Design review of a minibinder against a transhydrogenase alpha subunit

The target was the NAD/NADP transhydrogenase alpha subunit from Sorangium cellulosum, possibly a single domain of it: MPEMRFVIEWPSGEQQVCYSPSLVVKEHLDVGESYDLDDFVSRCRTALDIASERVFKKYGFPCSLARAEAARIASAAARFHGRSGAKVRVLRFVE

The starting binder was a 90-residue miniprotein: SYANMTMSQLQDELMRLLNAGEIDRAAVVIREIERKLSKFSEEDVVFMAMHVQDVSIESGRVVFLVMLRFAIRKGFSKENIEELKEKYAQ

A model of the two together, with the target as the first chain:
């Protein structure tokens, strides 16, 4: 229930379904908004770190899925480094 | 003592002991993890297994199996047990 997914569109037009163990992503990303590549990655890192800390405080486990998702997003974004004006669009949240 | 460790510390200790081949001591750590799990609701245990553990890495897979066996022993719902088994099979 507190987990969610968010769907994004990379500069190529490719869509990706991303995972978060917490709804806190809704405080860092807005549906329909487009973000510069580095800004998007930074927002996702921040949101997923906060989500992971909430999980740790409640359950006492490291949130390995949140860390893996942050790494997966950063890795996928690297494909577009050097592109002038590259934007990532947030398409929707899935709860 | 293990009773004062967080779940994170118990997970790390379990992996250390298993990698060292210390199976009897690993069993003690597993029992302590199960004791801590018993204080959570069925929904919370399922959430920990399904949405926190990364079964693509060894440490997440090991702890997931501990949670799955705990869930079976405690008689979690058929729907929840099948969901956990499906994730483990990935």
């Amino acid at each position: 229930m507190p987990e969610m997914r968010f769907v994004i569109e990379w500069p190529s037009g490719e869509q990706q379904v991303c995972y978060s163990p917490s709804l806190v992503v809704k405080e860092h990303l807005d549906v329909g908004e487009s973000y510069d590549l580095d800004d998007f990655v930074s927002r996702c890192r921040t949101a997923l770190d906060i989500a992971s800390e909430r999980v740790f405080k409640k359950y006492g486990f490291p949130c390995s899925l949140a860390r893996a998702e942050a790494a997966r997003i950063a890795s996928a974004a690297a494909r577009f480094h050097g592109r002038s004006g590259a934007k990532v669009r947030v398409l929707r949240f899935v709860e | 003592s293990y009773a004062n460790m967080t779940m994170s510390q118990l997970q790390d200790e379990l992996m250390r002991l298993l990698n060292a081949g210390e199976i009897d001591r690993a069993a003690v750590v597993i029992r302590e993890i199960e004791r801590k799990l018993s204080k959570f609701s069925e929904e919370d245990v399922v959430f920990m297994a399904m949405h926190v553990q990364d079964v693509s890495i060894e440490s997440g897979r090991v702890v997931f199996l501990v949670m799955l066996r705990f869930a079976i022993r405690k008689g979690f719902s058929k729907e929840n047990i099948e969901e956990l088994k499906e994730k483990y099979a990935q």

The site on the target comprised helical residues Val55, Phe56, Lys58, Tyr59, Ser64, Leu65 and Ala68, the loop from Gly60 to Cys63, strand residue Tyr19, and loop residues Met1, Glu3 and Pro21. All structures and binding effects here are computed estimates that only experiments could confirm. Each mutant was compared with the reference, the best design up to that point. Edited residues always belong to the binder.

The first mutant changed isoleucine 23 to tyrosine and valine 28 to glutamate, both in helix 2. The starting design had no reliable placement on the target, so neither had known contacts. Predicted affinity was essentially unchanged. The mutant also lacked a settled pose, and the edits were dropped.

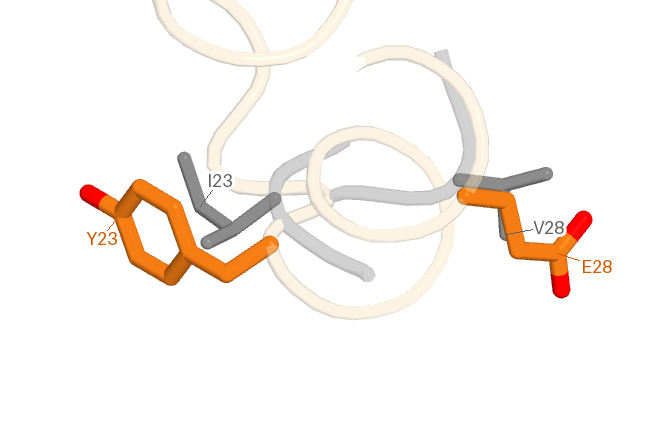
Isoleucine 23 to tyrosine and valine 28 to glutamate, with old side chains gray and new ones orange; target residues, blue in the close-ups, are too distant to appear here. Here and below, any dashes link polar atoms that lie close in one sampled model; a bond that most other predictions lack is treated as absent in the text.

Loop aspartate 54 to asparagine removed a negative charge from a residue with no established partners. The mutant came out level in the prediction. Its placement remained uncertain, and the starting design stayed the reference.

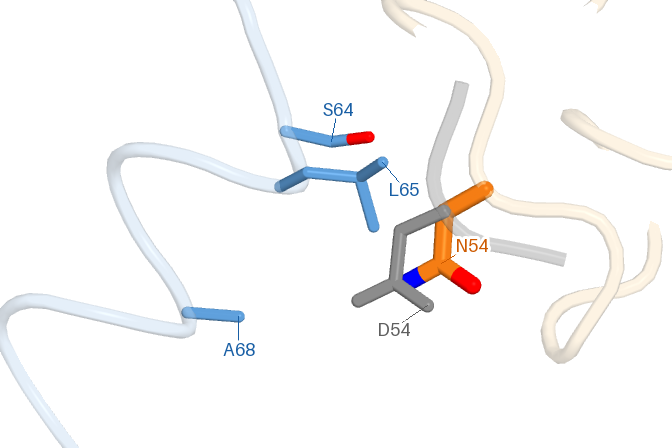
Aspartate 54 to asparagine, with target Ser64, Leu65 and Ala68.

In helix 3, methionine 48 to tyrosine was paired with histidine 51 to isoleucine, again without known contacts. The pair underperformed in silico and was discarded. With neither design reliably docked, the loss had no structural explanation.

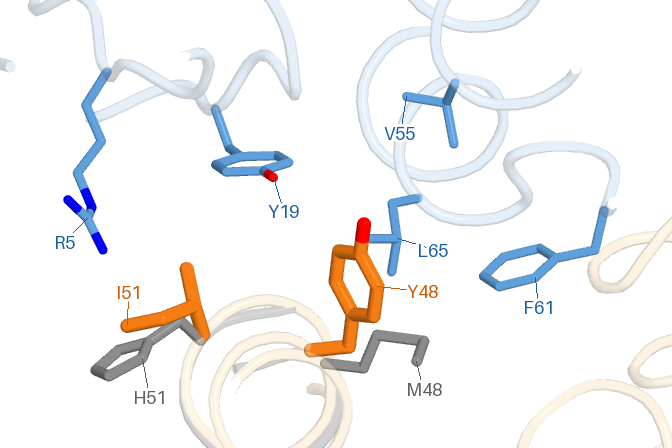
Methionine 48 to tyrosine and histidine 51 to isoleucine, with target Arg5, Tyr19, Val55, Phe61 and Leu65.

Methionine 7 to serine shortened a helix 1 side chain whose partners were likewise unknown. By the model, this mutant was less likely to bind, so methionine stayed. No dependable pose emerged, though losing hydrophobic surface may have mattered.

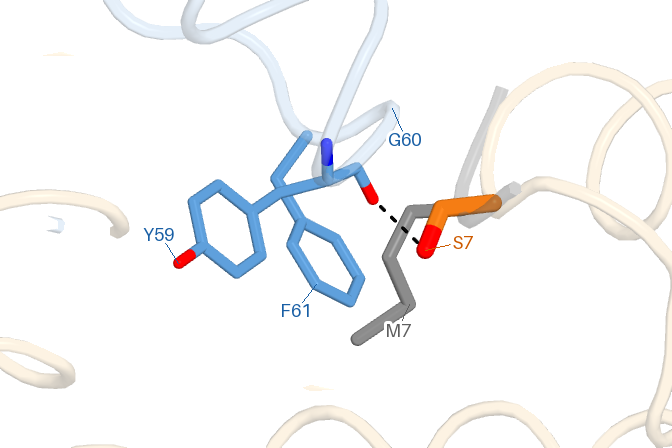
Methionine 7 to serine, with target Tyr59, Gly60 and Phe61.

Serine 8 to glycine in helix 1 came with serine 38 to glycine in helix 2, neither serine having a defined contact. Predicted affinity increased, and this mutant became the reference. The binder now had a credible pose, with Gly8 hydrogen bonded backbone to backbone with target Gly60, while Gly38 made no consistent contact. Removing the side chain at position 8 may have let the main chains approach, but the edits were never tested separately.

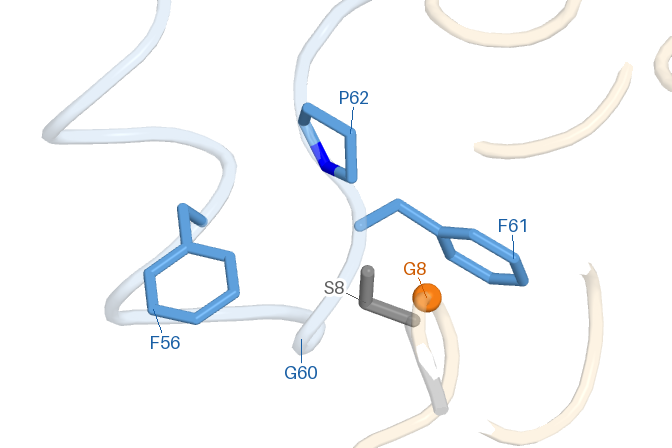
Serine 8 to glycine, with target Phe56, Gly60, Phe61 and Pro62.

Aspartate 54 to asparagine was then tried on this new background, where the aspartate lay against target Ser64 and Leu65 and hydrogen bonded to Ser64 through its backbone. The mutant came out behind in the prediction and was set aside. Its pose became uncertain. Since the side chains are similar in size, charge or hydrogen-bonding pattern probably mattered, in a way that the undocked starting design had not revealed.

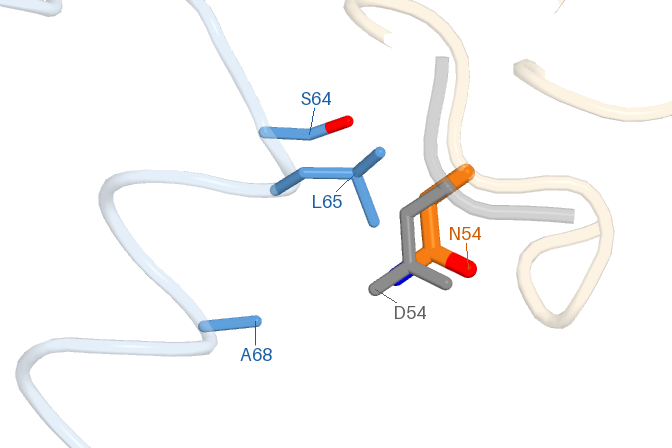
Aspartate 54 to asparagine on the glycine-bearing reference, with target Ser64, Leu65 and Ala68.

Another mutant combined histidine 51 to tryptophan with aspartate 54 to leucine. Besides the aspartate's contacts, this involved the histidine's packing against target Glu3 and its backbone hydrogen bond to target Tyr19. Predicted affinity fell sharply, and both edits were rejected. No reliable pose survived. Larger, more hydrophobic residues may have suited these partly polar surroundings poorly, though either edit could have been responsible.

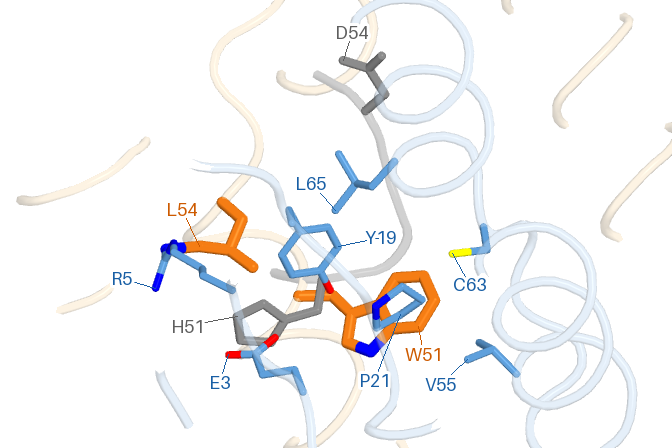
Histidine 51 to tryptophan and aspartate 54 to leucine, with target residues including Glu3, Tyr19 and Leu65.

Methionine 48 to glutamine altered a residue resting against target Tyr59 and Phe61. The model rated the mutant far less likely to bind, and methionine was retained. The binder lost its defined placement. Glutamine has a similar reach, but its polar amide was probably a poor substitute for a flexible, nonpolar chain against aromatic rings.

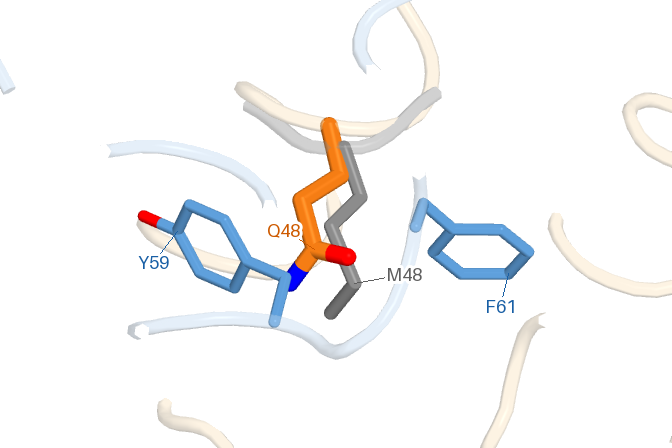
Methionine 48 to glutamine, with target Tyr59 and Phe61.

Phenylalanine 47 to tryptophan in helix 3 accompanied glycine 60 to aspartate in helix 4. The phenylalanine had touched target Met1 and Tyr59, while the glycine had no regular partner. This mutant outperformed the reference by a wide margin in silico and replaced it. Trp47 kept the old contacts, reached target Pro21 and Val55, and hydrogen bonded to target Glu3 and the Met1 backbone. Binder Asp60 hydrogen bonded to target Ser64, while a hydrogen bond from the binder's Val52 backbone to that serine disappeared. The indole's broader surface and NH donor plausibly helped, as did the carboxylate acceptor, but their shares were not resolved.

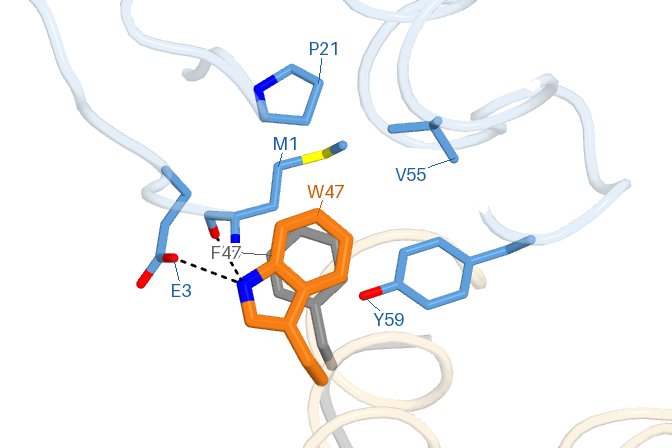
Phenylalanine 47 to tryptophan, with target Met1, Glu3, Pro21, Val55 and Tyr59.

Methionine 7 to glutamine was tested with loop phenylalanine 40 to methionine. Met7 had packed against target Gly60 and Phe61, and Phe40 against target Tyr59. Predicted affinity decreased, and neither edit was kept. Both replacements touched the same partners, but binder Asp44 lost its hydrogen bond to Tyr59. That loss, added polarity beside Phe61 or the missing aromatic ring could each have contributed.

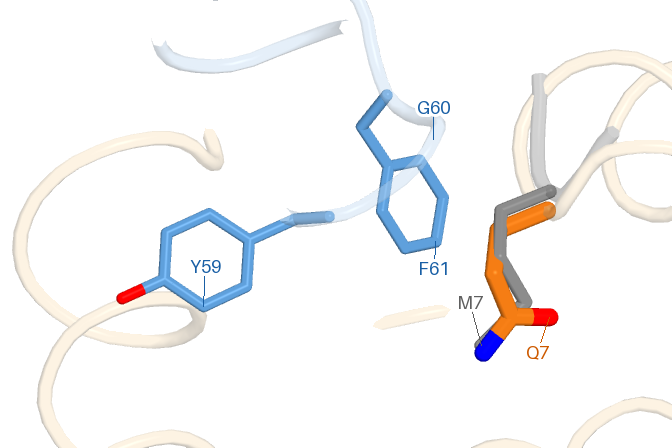
Methionine 7 to glutamine, with target Tyr59, Gly60 and Phe61.

Loop glutamine 53 to arginine was joined by aspartate 60 to asparagine. The glutamine had only grazed target Phe61 and Leu65, whereas the aspartate hydrogen bonded to target Ser64. The mutant came out far behind in the prediction and went no further. It could not be placed with confidence. A weaker acceptor for Ser64 or a bulky positive side chain nearby might have been the cause.

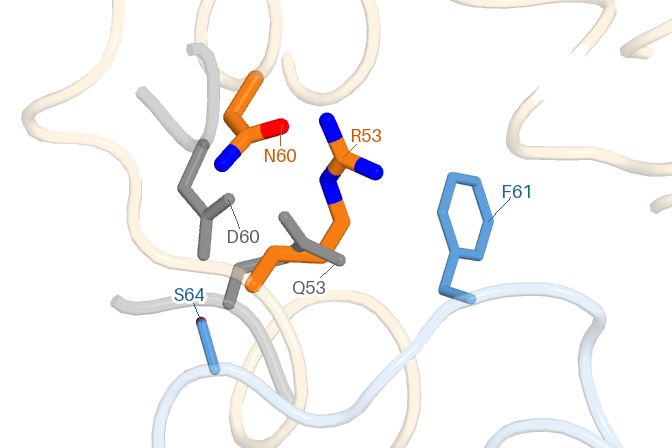
Glutamine 53 to arginine and aspartate 60 to asparagine, with target Phe61 and Ser64.

Tryptophan 47 to histidine and valine 52 to alanine shrank two helix 3 residues together. Trp47 had spanned target Met1, Glu3, Pro21, Val55 and Tyr59. Val52 had packed against target Val55 and Cys63, its backbone pairing with those of Ser64 and Leu65. The mutant badly underperformed in silico and was abandoned. The pose was no longer reliable, plausibly because both edits removed hydrophobic packing.

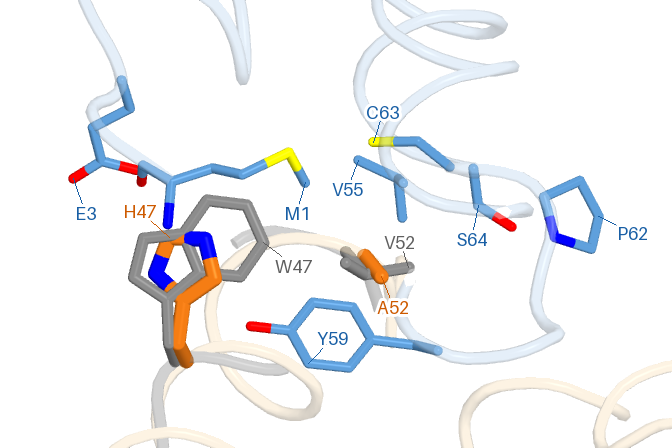
Tryptophan 47 to histidine and valine 52 to alanine, with target residues including Met1, Glu3, Val55, Tyr59 and Cys63.

Phenylalanine 76 to tyrosine added a hydroxyl to a loop residue that had no lasting contact with the target. Predicted affinity dropped steeply, leaving the reference in place. The mutant had no trustworthy pose. Interface contacts did not explain this, although the hydroxyl may have disturbed the binder's own packing.

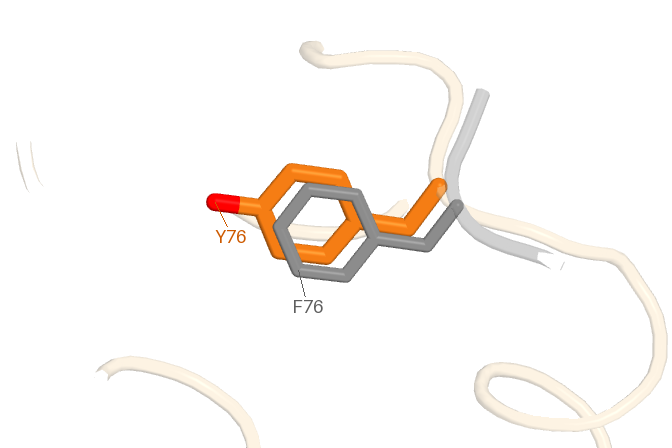
Phenylalanine 76 to tyrosine, with no target residue near enough to draw.

Histidine 51 to asparagine revisited the residue that lay against target Glu3 and bonded through its backbone to target Tyr19. By the model, the mutant was more likely to bind, and it became the reference. Asn51 made the same contacts, so they did not account for the gain. A compact polar side chain may simply have fitted better, consistent with the setbacks for mutants carrying isoleucine or tryptophan here alongside other edits.

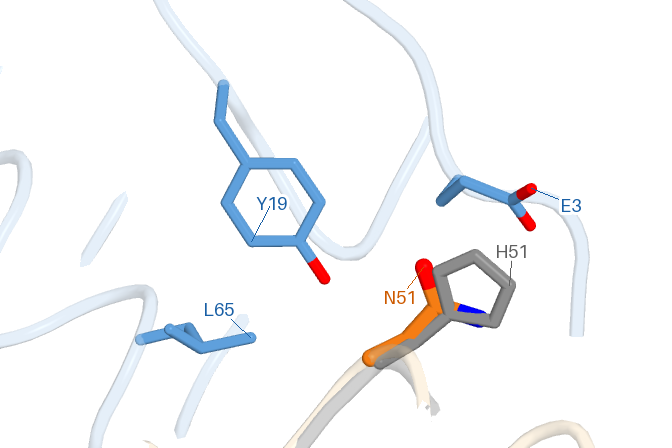
Histidine 51 to asparagine, with target Glu3, Tyr19 and Leu65.

Tryptophan 47 to histidine was next made alone. In this reference, the tryptophan packed against target Met1, Val55 and Tyr59 and hydrogen bonded to Glu3 and the Met1 backbone. The prediction put the mutant far behind, so tryptophan stayed. The pose was lost even with binder Val52 intact. Histidine also offers a ring NH, which suggests that the indole's reach and hydrophobic area were important.

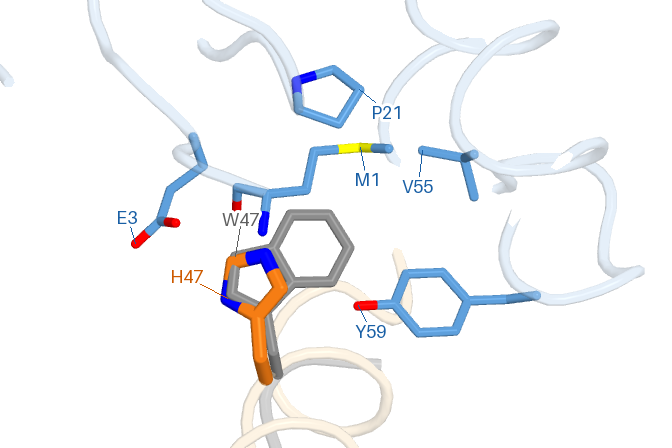
Tryptophan 47 to histidine, with target Met1, Glu3, Pro21, Val55 and Tyr59.

Aspartate 54 to tryptophan placed a large ring where the carboxylate side chain had sat against target Ser64 and Leu65. Predicted affinity decreased greatly, and the edit was rejected. No convincing placement remained. Crowding was possible, but similarly sized asparagine had also fared worse in a docked design, pointing to a preference for aspartate itself.

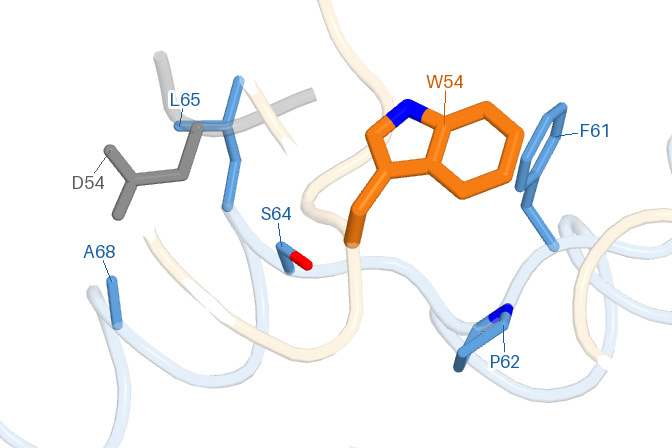
Aspartate 54 to tryptophan, with target Phe61, Pro62, Ser64, Leu65 and Ala68.

Threonine 6 to serine and phenylalanine 40 to leucine trimmed loop residues that touched target Phe56 and Tyr59, respectively. The mutant underperformed in silico and was not carried forward. Both contacts persisted, perhaps with less surface buried. Both mutants lacking Phe40 had now fallen behind, though each carried a second edit.

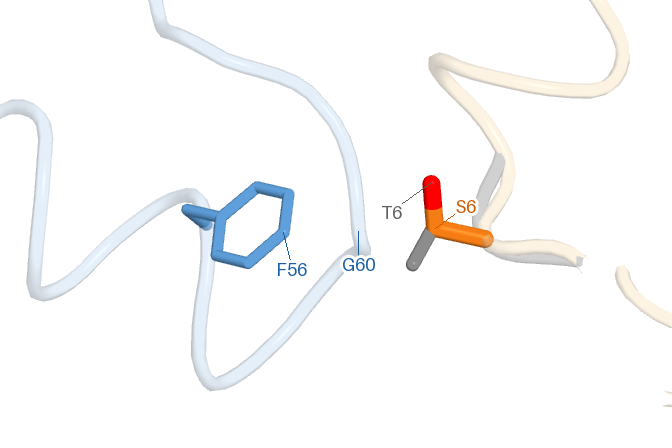
Threonine 6 to serine, with target Phe56 and Gly60.

The best design overall was the Asn51 mutant, which also carried Gly8, Gly38, Trp47 and Asp60. It came out far ahead of the start in the prediction and had a confidently modelled interface: SYANMTMGQLQDELMRLLNAGEIDRAAVVIREIERKLGKFSEEDVVWMAMNVQDVSIESDRVVFLVMLRFAIRKGFSKENIEELKEKYAQ

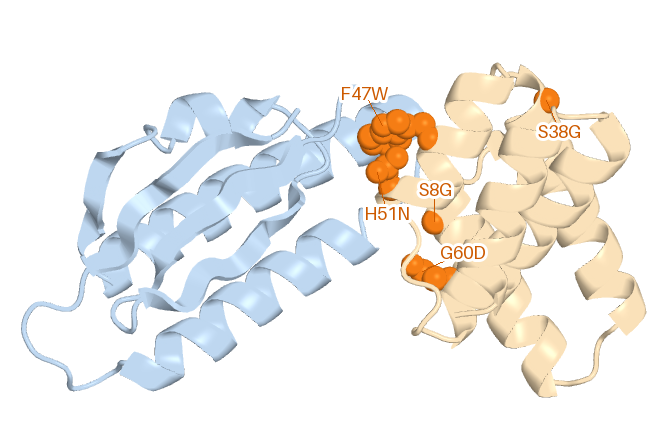
The final complex, with the target pale blue, the binder pale orange and side chains that differ from the start as orange spheres.

The predictions favored hydrophobic cover for target Tyr59 and Phe61. Binder Met48 touched both, Phe40 met Tyr59, and Met7, Gln11, Val63 and Met67 surrounded Phe61. The best-supported choices were methionine at binder position 48 and tryptophan at 47, whose large ring combined packing with hydrogen bonding toward target Met1 and Glu3. Around these, the model favored a small polar asparagine at 51, aspartate at 54 and, on evidence from paired edits only, glycine at 8 beside target Gly60 and aspartate at 60 facing target Ser64. Binder Val52 paired with the backbone of target Ser64 and Leu65, and binder Asp44, never edited, formed a salt bridge with target Lys58 and a hydrogen bond to Tyr59. The predictions argued against polar replacements for Met7 or Met48, histidine at 47, bulky hydrophobic residues at 51 or 54, and tyrosine in place of Phe76, even though that residue made no steady contact with the target.